# An antibody Fv against a bacterial DUF306 protein

The starting design is an antibody Fv that sits against strands and adjoining loops of its target, a bacterial DUF306 domain-containing protein.

Target sequence: MSKIDRRSALTFGLAAASAAMIEPAAAQTTGYKDTTPWPGVVVREYDGETPSLIPGFKTVSMRDIIMQPGSKTMGPPMMNAMVCHITEGELRLEQDEKTFTGKKNFVWTCNKDTKEQAFNDGNVVAIMRITDLKA

Starting design: VH: EVQLVQSGAEVKKPGSSVKVSCKASGGTLSGYIISWVRQAPGQGLEWMGAIRFTTGKANYAQKFQGRVTITADESTSTAYMELSSLRSEDTAVYYCARGILKSNLLDYWGQGTLVTVSS VL: NFMLTQPHSVSESPGKTVTISCTRSSGSIGGFYVQWYQQRPGSAPTTVIYEDKKRPSGVPDRFSGSIDSSSNSASLTISGLKTEDEADYYCQSIDYITGSIIFGGGTKLTVL

Predicted starting complex, target first:
């Protein structure tokens, strides 16, 4: 196991370089925010919830679910209808009694109230891009 | 190493039901799906439905919805398939098979159970 | 559900190569894993290829699987054909809408 692979390749002796004036809170100006609701799973919510021209939906927004190997989602049933796209890796998806593995670039939809759990059974990071369609 | 042993052949009358068992030996069904697949004489494989062994949640092919019931008994490592309202066209070999979650591969198959529906 | 279409039969001589196609009628073949099963008369099916191109332990390397996105098909290729390869072959994928396992119609391989 390489220390570089453990994110220790960053030089931590960046003492007081001019870049040190960059505030950690300035990350909030990047157009998204990250949360880590479950071990190994980062939810990246992009700013800019947008009015929808799609009949039946008032707004749309986008998030990425960034999943480390071996991680799984553990959320409640879907709050919105959504379009999902695997942009990296592959994910095993469980929807009620159905289970299947989608490969990179698989696109699918979920309705509001669908219970879906995603699993990264692979050995690389997987990313699911979700466009939420909010009523 | 894992073996799926099914109950023996059955001869049934039209309108009756059949229940076929599938018991794992040399391993566990925990963490797997058990599928039921039938094959009429001279015909191809036809998926009937499956059960997630540890949750007991079943999913059925539309053709069999309302006639098939698939159950699991975790304590005995046994799955069951019951097909009701039998007709002569239900004459087939019925297989159970263990399903891998990741790929939906059916990696181990039972020996098959011949069900004959004589009119 | 979608369909997986296979040729009804193929034949070839010992030592030669045969390819069995499996064409998906709707949705991308490459979106999900494809399995291949061999079935001899009177026996349960056994796996010869899983996850598109992987071989289970004990399956000879003359069996190979491939995916062709342009024709929306999977293929099973058997090189160095032997008489014991004479069997029925089925491809399999998943229908994510229904959660159903879909088999191809099967291909009877005759080794002349």
């Amino acid at each position: 196991m390489s220390k570089i692979d453990r994110r220790s390749a960053l030089t931590f002796g960046l003492a007081a370089a001019s870049a040190a004036m960059i505030e950690p809170a300035a990350a909030q100006t990047t157009g998204y925010k990250d949360t880590t609701p479950w071990p190994g799973v980062v939810v990246r919510e992009y700013d800019g919830e947008t009015p929808s021209l799609i009949p039946g939906f008032k707004t749309v927004s986008m998030r990425d679910i960034i999943m480390q190997p071996g991680s799984k989602t553990m959320g409640p049933p879907m709050m919105n209808a959504m379009v999902c796209h695997i942009t990296e890796g592959e994910l095993r998806l469980e929807q009620d009694e159905k289970t299947f593995t989608g490969k990179k670039n698989f696109v699918w939809t979920c309705n509001k109230d669908t219970k879906e759990q995603a699993f990264n059974d692979g050995n690389v990071v997987a990313i699911m891009r979700i466009t939420d369609l909010k009523a | 190493e894992v073996q799926l042993v099914q109950s023996g052949a059955e001869v049934k009358k039209p309108g009756s039901s059949v229940k076929v068992s599938c018991k794992a030996s040399g391993g566990t069904l925990s963490g797997y799906i058990i599928s039921w697949v039938r094959q009429a004489p001279g015909q191809g494989l036809e998926w009937m439905g499956a059960i997630r062994f540890t949750t007991g949640k079943a999913n059925y092919a539309q053709k069999f919805q309302g006639r098939v019931t698939i159950t699991a008994d975790e304590s005995t490592s046994t799955a069951y398939m019951e097909l009701s309202s039998l007709r002569s066209e239900d004459t087939a070999v019925y297989y159970c098979a263990r399903g891998i979650l990741k790929s939906n591969l059916l990696d181990y198959w039972g020996q098959g159970t011949l069900v004959t529906v004589s009119s | 559900n979608f369909m997986l279409t296979q040729p009804h039969s193929v034949s070839e001589s010992p030592g030669k190569t045969v390819t069995i196609s499996c064409t998906r009628s709707s949705g991308s073949i490459g979106g999900f894993y494809v399995q291949w099963y061999q079935q001899r008369p009177g026996s349960a099916p056994t796996t010869v290829i899983y996850e598109d191109k992987k071989r289970p332990s004990g399956v000879p390397d003359r069996f190979s699987g491939s995916i062709d996105s342009s024709s929306n098909s999977a293929s099973l290729t058997i090189s160095g054909l032997k008489t014991e390869d004479e069997a029925d072959y089925y491809c399999q994928s998943i229908d994510y809408i229904t959660g159903s396992i879909i088999f191809g119609g099967g291909t009877k391989l005759t080794v002349l």

All structures and changes in binding described here are computed, and none is measured in a laboratory. Binder residues carry H: for the heavy chain or L: for the light chain, numbered sequentially along each. Residues without a prefix belong to the target.

CDR-H2 faces a charged patch around Arg92, Glu94 and Glu97, while CDR-H3 hydrogen-bonds to Thr99 and Thr101. The light chain covers the aromatic residues Phe100, Phe106 and Trp108 and holds the loop at Lys103. Each step mutates the parent, meaning the best design so far.

## The CDR3 loops and the strand at Lys98

Problem 1. L:Gly99 in CDR-L3 only grazes Lys98. What does adding a methyl group with L:p.Gly99Ala do?

Solution. The predicted effect is negative, and the starting design remains the parent. The alanine does rest against Lys98, so the contacts do not explain the loss.

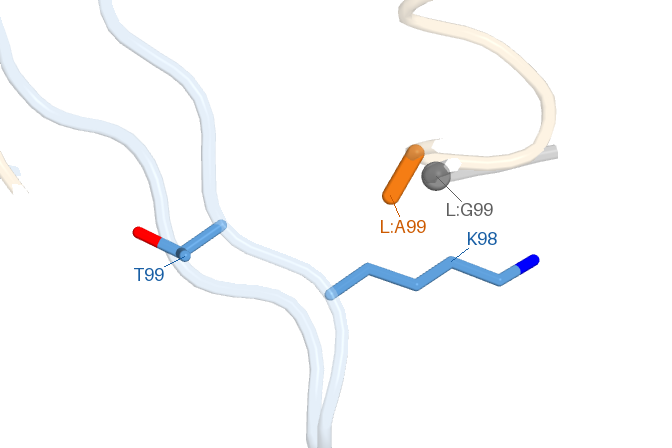
L:p.Gly99Ala beside Lys98 and Thr99, with the old side chain gray, the new one orange and target residues blue. Each close-up shows one of several predicted models, with close polar atoms joined by dashes; a bond that most other predictions lack is treated as absent in the text.

Problem 2. In CDR-H3, H:Leu101 lies against Arg92, and H:Asn104 hydrogen-bonds to the backbone of Thr99. How do H:p.Leu101Ile and H:p.Asn104Asp fare together?

Solution. The pair is computed to be strongly unfavorable and is dropped. The binder can no longer be placed reliably. Aspartate lacks the amide that can donate a hydrogen bond to a backbone carbonyl, and isoleucine branches closer to the main chain, so either could be responsible.

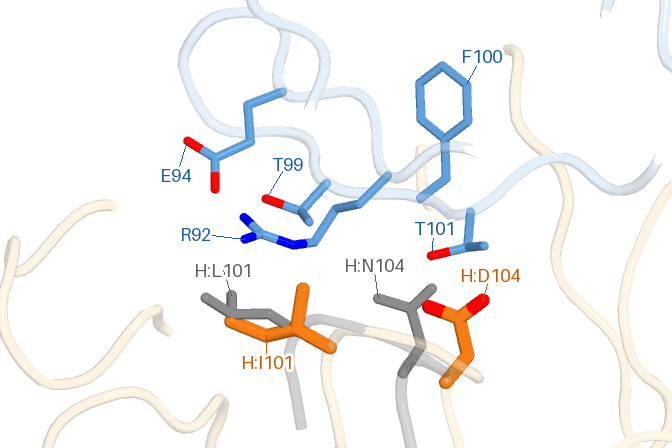
H:p.Leu101Ile and H:p.Asn104Asp with Arg92, Glu94, Thr99, Phe100 and Thr101.

Problem 3. H:Asn59 in CDR-H2 touches Glu97, and L:Gly99 lies just within reach of Lys98. What happens when H:p.Asn59Trp accompanies L:p.Gly99Ala?

Solution. The predicted effect is positive, and both mutations enter the parent. Both new side chains lean on Lys98. CDR-H2 also engages more widely: H:Arg52 bonds to the backbone of Glu97, H:Thr55 touches that residue, and H:Lys57 forms a salt bridge with Asp96. The backbone bond from L:Ile97 to Lys98 is lost. Since the alanine alone is unfavorable, tryptophan probably drives the gain, its broad ring suiting the hydrocarbon stem of lysine.

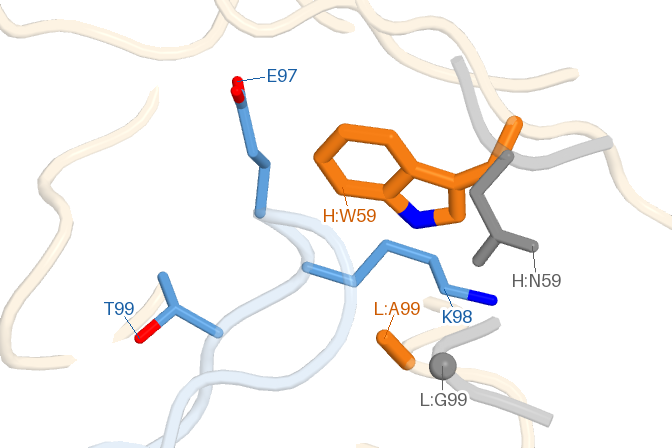
H:p.Asn59Trp and L:p.Gly99Ala with Glu97, Lys98 and Thr99.

## Aromatic side chains and charged patches

Problem 4. H:Trp59 rests on Lys98. L:Tyr33 hydrogen-bonds to Glu90 and touches Thr101 and Lys103, while L:Tyr96 covers Phe100, Phe106 and Trp108. What follows from combining H:p.Trp59Tyr, L:p.Tyr33Trp and L:p.Tyr96Val?

Solution. A large negative effect is predicted, so the parent stands. No dependable binding pose emerges. Losing the hydroxyl that meets Glu90 or shrinking the other two side chains could matter, but this step cannot separate them.

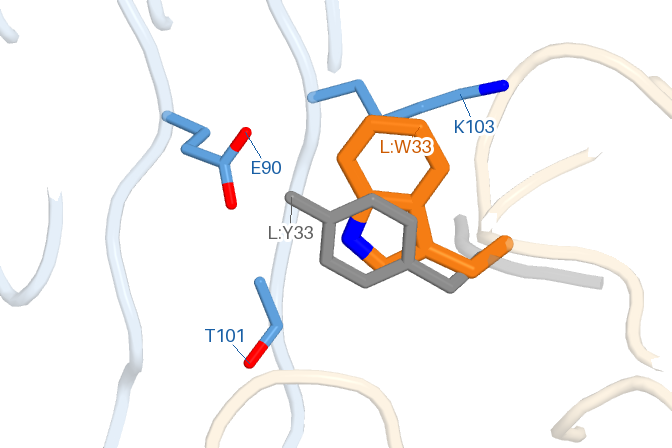
L:p.Tyr33Trp with Glu90, Thr101 and Lys103.

Problem 5. H:Thr55 sits against Glu97. How does the interface respond to H:p.Thr55Tyr?

Solution. The mutation is computed to be unfavorable and is not kept. Tyrosine still touches Glu97, as H:Trp59 now does too, but the salt bridge from H:Lys57 to Asp96 disappears. The bulky ring may shift the loop enough to part that pair.

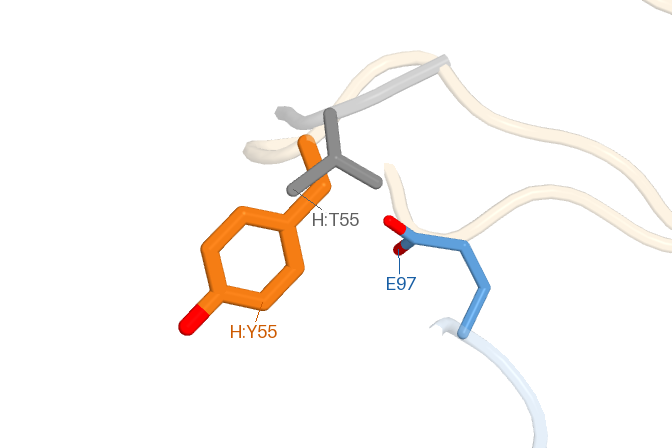
H:p.Thr55Tyr beside Glu97.

Problem 6. H:Arg52 forms a salt bridge with Glu94 and bonds to the backbone of Glu97, but lies near the positive Arg92. What does reversing its charge with H:p.Arg52Glu do?

Solution. The predicted effect is strongly negative, and arginine stays. The variant's position on the target is uncertain. Any attraction to Arg92 is probably outweighed by placing an acid near Glu94 and Glu97 and giving up arginine's bonds.

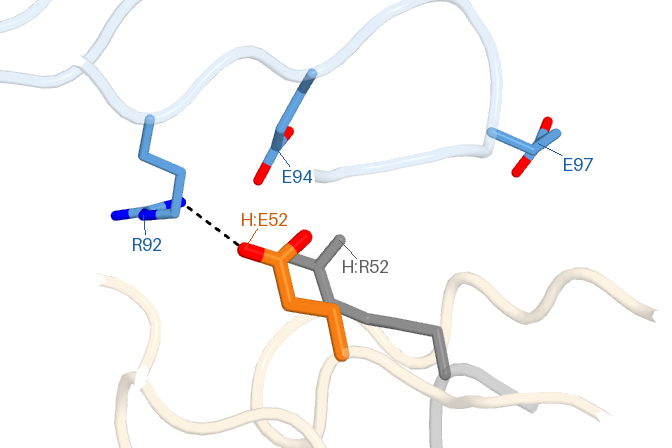
H:p.Arg52Glu with Arg92, Glu94 and Glu97.

Problem 7. H:Lys102 pairs with Glu90 in the starting design, but in this parent it lies against Asp121, its backbone bonded to Thr101. What is the effect of H:p.Lys102Glu?

Solution. This reversal is computed to be highly unfavorable, leaving the parent unchanged. The backbone bond survives, but glutamate now sits against the negative Asp121, and H:Lys57 loses its bridge to Asp96. Charge repulsion is a likely cause.

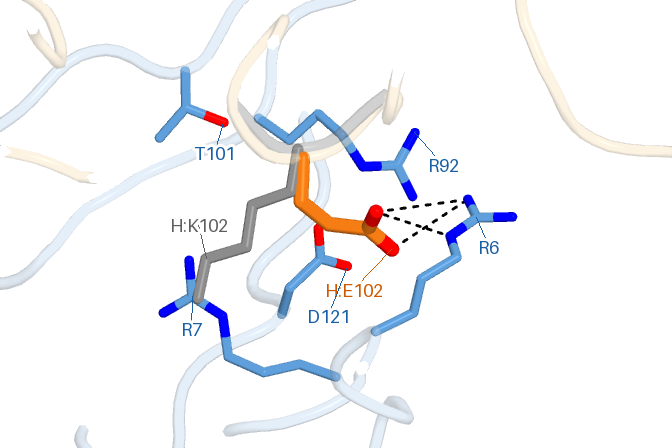
H:p.Lys102Glu, with the old binder laid onto the new pose, and Arg6, Arg7, Arg92, Thr101 and Asp121.

## CDR-H2 and CDR-L1

Problem 8. H:Thr55 touches Glu97, H:Trp59 touches Lys98, and L:Gly31 shares a backbone-to-backbone hydrogen bond with Lys103. What comes of H:p.Thr55Ser, H:p.Trp59Asn and L:p.Gly31Asn together?

Solution. The combination is computed to be favorable and becomes the parent. H:Ser55 hydrogen-bonds to Glu97, and H:Asn59 stays in contact with Lys98. L:Asn31 keeps the backbone bond while reaching Phe106, which glycine does not. The added contacts plausibly help, though no single mutation can be credited.

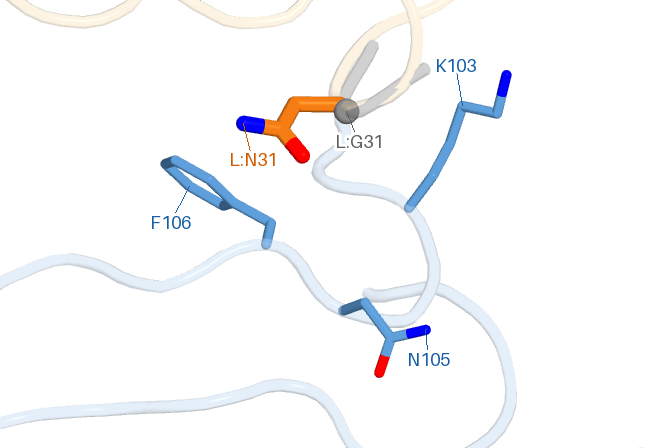
L:p.Gly31Asn with Lys103, Asn105 and Phe106.

Problem 9. L:Phe32 nestles against Phe100 and Phe106. How does the smaller side chain of L:p.Phe32Val perform?

Solution. Its predicted effect is negative, so phenylalanine is retained. Valine reaches Phe100 but not Phe106, and the bridge between H:Lys57 and Asp96 is lost. Hydrophobicity alone seems insufficient where a side chain must span neighboring rings.

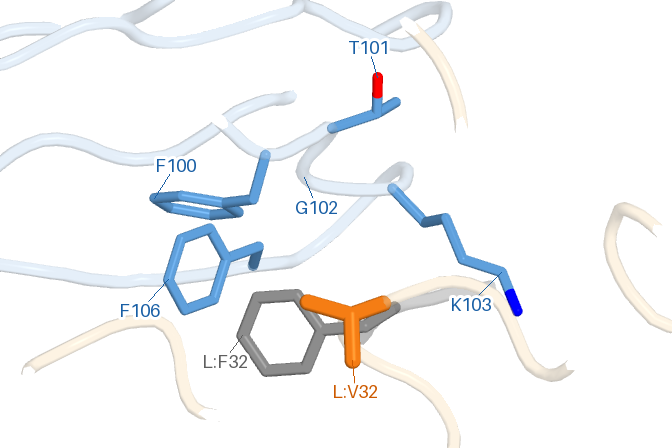
L:p.Phe32Val with Phe100, Thr101, Gly102, Lys103 and Phe106.

Problem 10. H:Arg52 holds Glu94 and the backbone of Glu97, H:Ser55 bonds to Glu97, and H:Asn59 touches Lys98. What do H:p.Arg52Thr, H:p.Ser55Thr and H:p.Asn59Asp do as a set?

Solution. They are computed to be strongly unfavorable and are discarded. None of the new residues keeps a stable contact with the target. H:Lys57 loses its salt bridge, H:Asn104 its bond to Thr99 and L:Phe32 its contact with Phe100, although H:Lys102 regains Glu90 and L:Ile97 regains Lys98. Given step 6, removing the arginine is a reasonable suspect, but the other mutations may contribute.

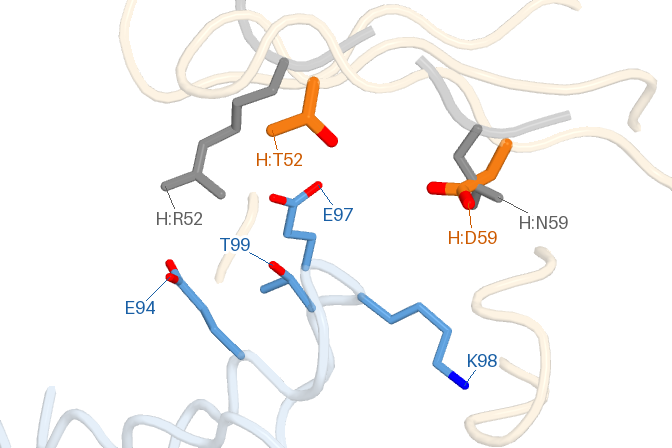
H:p.Arg52Thr and H:p.Asn59Asp with Glu94, Glu97, Lys98 and Thr99.

Problem 11. The parent's H:Asn59 lies against Lys98. What does H:p.Asn59Trp do on its own?

Solution. A positive effect is predicted, and tryptophan joins the parent. It too lies against Lys98, while H:Arg52 and H:Ser55 settle onto Glu97 and H:Lys57 onto Asp96. The serine's hydrogen bond is lost. Here the gain belongs to tryptophan, which appears to seat the whole loop more snugly. This suggests that step 8 gains despite removing it.

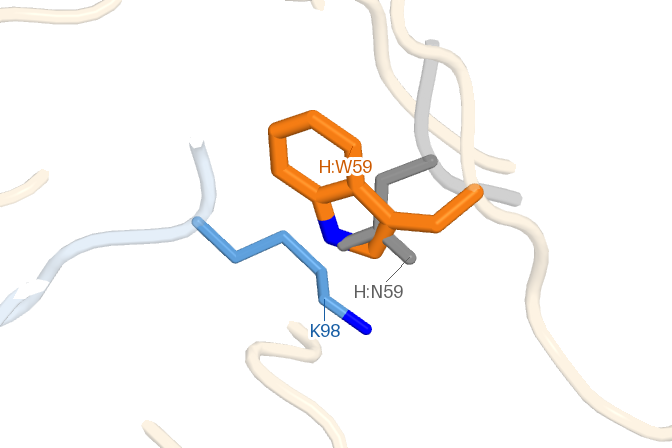
H:p.Asn59Trp beside Lys98.

## Around Phe100 and Phe106

Problem 12. H:Lys102 touches Asp121 and bonds through its backbone to Thr101, while L:Phe32 spans Phe100 and Phe106. How do H:p.Lys102Ser and L:p.Phe32Leu fare?

Solution. The predicted effect is large and negative, and neither is kept. Serine preserves the backbone bond but misses Asp121, and leucine touches only Phe106. The CDR-H2 packing gained in step 11 also goes. Both side chains may be too short, though their shares of the loss are unknown.

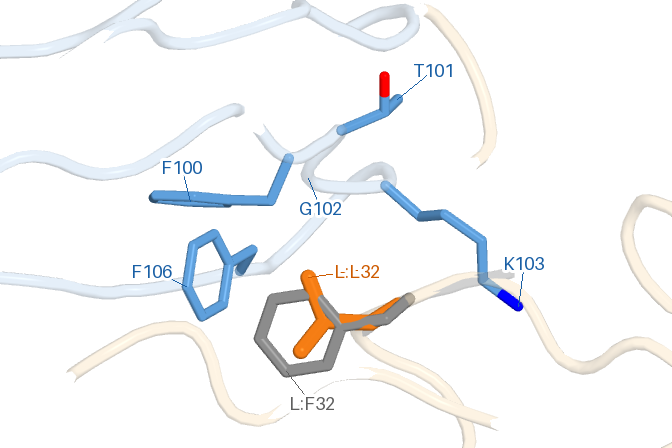
L:p.Phe32Leu with Phe100, Thr101, Gly102, Lys103 and Phe106.

Problem 13. L:Tyr96 lies across Phe100, Phe106 and Trp108. What happens when L:p.Tyr96Glu puts an acid there?

Solution. The mutation is computed to be roughly neutral, and the parent keeps tyrosine. Glutamate contacts Phe100 and Phe106 but not Trp108. Nearby, L:Phe32 picks up Gly102, and L:Gly30 loses a backbone bond to Lys103. Glutamate's methylene groups may replace part of the ring's packing, with its charge left toward solvent.

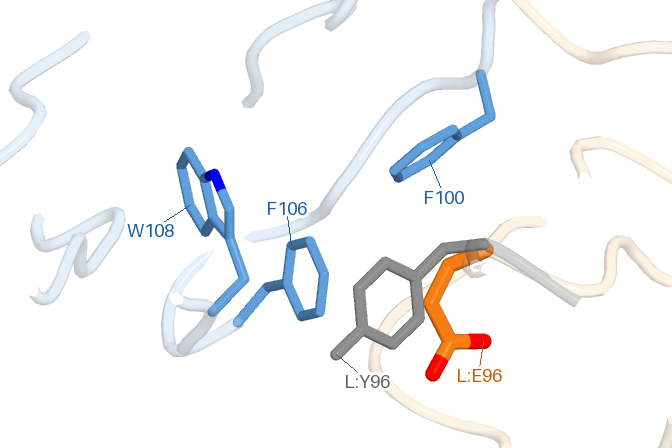
L:p.Tyr96Glu with Phe100, Phe106 and Trp108.

Problem 14. L:Phe32 meets Phe100 and Phe106, and L:Tyr33 bonds to Glu90 while touching Thr101 and Lys103. What results from L:p.Phe32Val with L:p.Tyr33Leu?

Solution. Together they are computed to be highly unfavorable, so the parent stands. Valine keeps Phe100 and adds a backbone bond to Lys103 but loses Phe106. Leucine keeps Thr101 and Lys103 but loses Glu90. The drop exceeds that for valine alone, suggesting that the tyrosine matters, although step 9 uses a different parent.

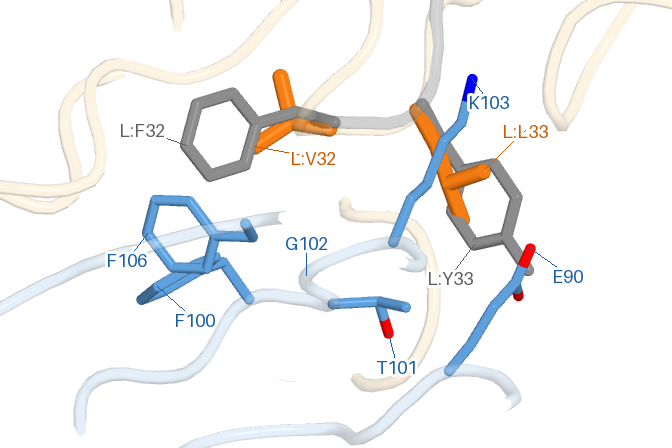
L:p.Phe32Val and L:p.Tyr33Leu with Glu90, Phe100, Thr101, Gly102, Lys103 and Phe106.

## The whole interface

The best design comes from step 11 and carries H:p.Thr55Ser, H:p.Asn59Trp, L:p.Gly31Asn and L:p.Gly99Ala. Relative to the start, their predicted effect is strongly positive, and the interface is modelled with confidence.

Final design: VH: EVQLVQSGAEVKKPGSSVKVSCKASGGTLSGYIISWVRQAPGQGLEWMGAIRFTSGKAWYAQKFQGRVTITADESTSTAYMELSSLRSEDTAVYYCARGILKSNLLDYWGQGTLVTVSS VL: NFMLTQPHSVSESPGKTVTISCTRSSGSIGNFYVQWYQQRPGSAPTTVIYEDKKRPSGVPDRFSGSIDSSSNSASLTISGLKTEDEADYYCQSIDYITASIIFGGGTKLTVL

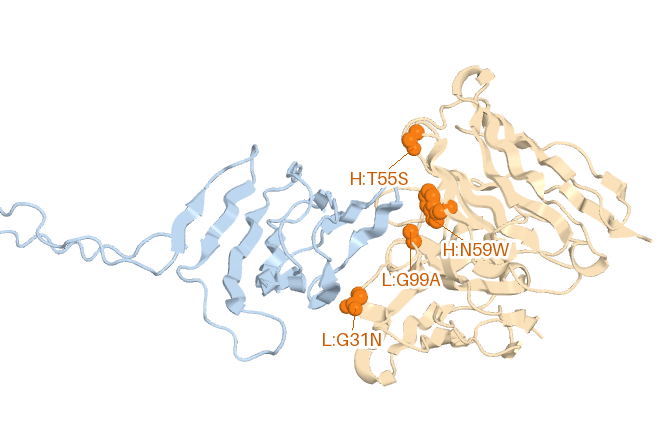
The whole final complex, with the target pale blue, the binder pale orange and side chains that differ from the start as orange spheres.

At the acidic patch of Glu94, Asp96 and Glu97, the predictions favor positive partners, H:Arg52 and H:Lys57. The lysine is never mutated, but its salt bridge vanishes in several unfavorable steps. Beside them, the predictions favor tryptophan at H:59 against Lys98 and a small hydroxyl-bearing residue at H:55.

On the light chain, they favor phenylalanine at L:32 to span Phe100 and Phe106, and probably tyrosine at L:33 to bond with Glu90. L:96 is more forgiving, at least of glutamate, and neither L:Asn31 nor L:Ala99 is shown to help alone. In CDR-H3, the favored designs keep H:Lys102 near Asp121, along with H:Leu101 and H:Asn104, which are tested only together.

For predicted binding, avoid acids at H:52 and H:102, a bulky ring at H:55, and smaller aliphatic replacements for the aromatic residues of CDR-L1.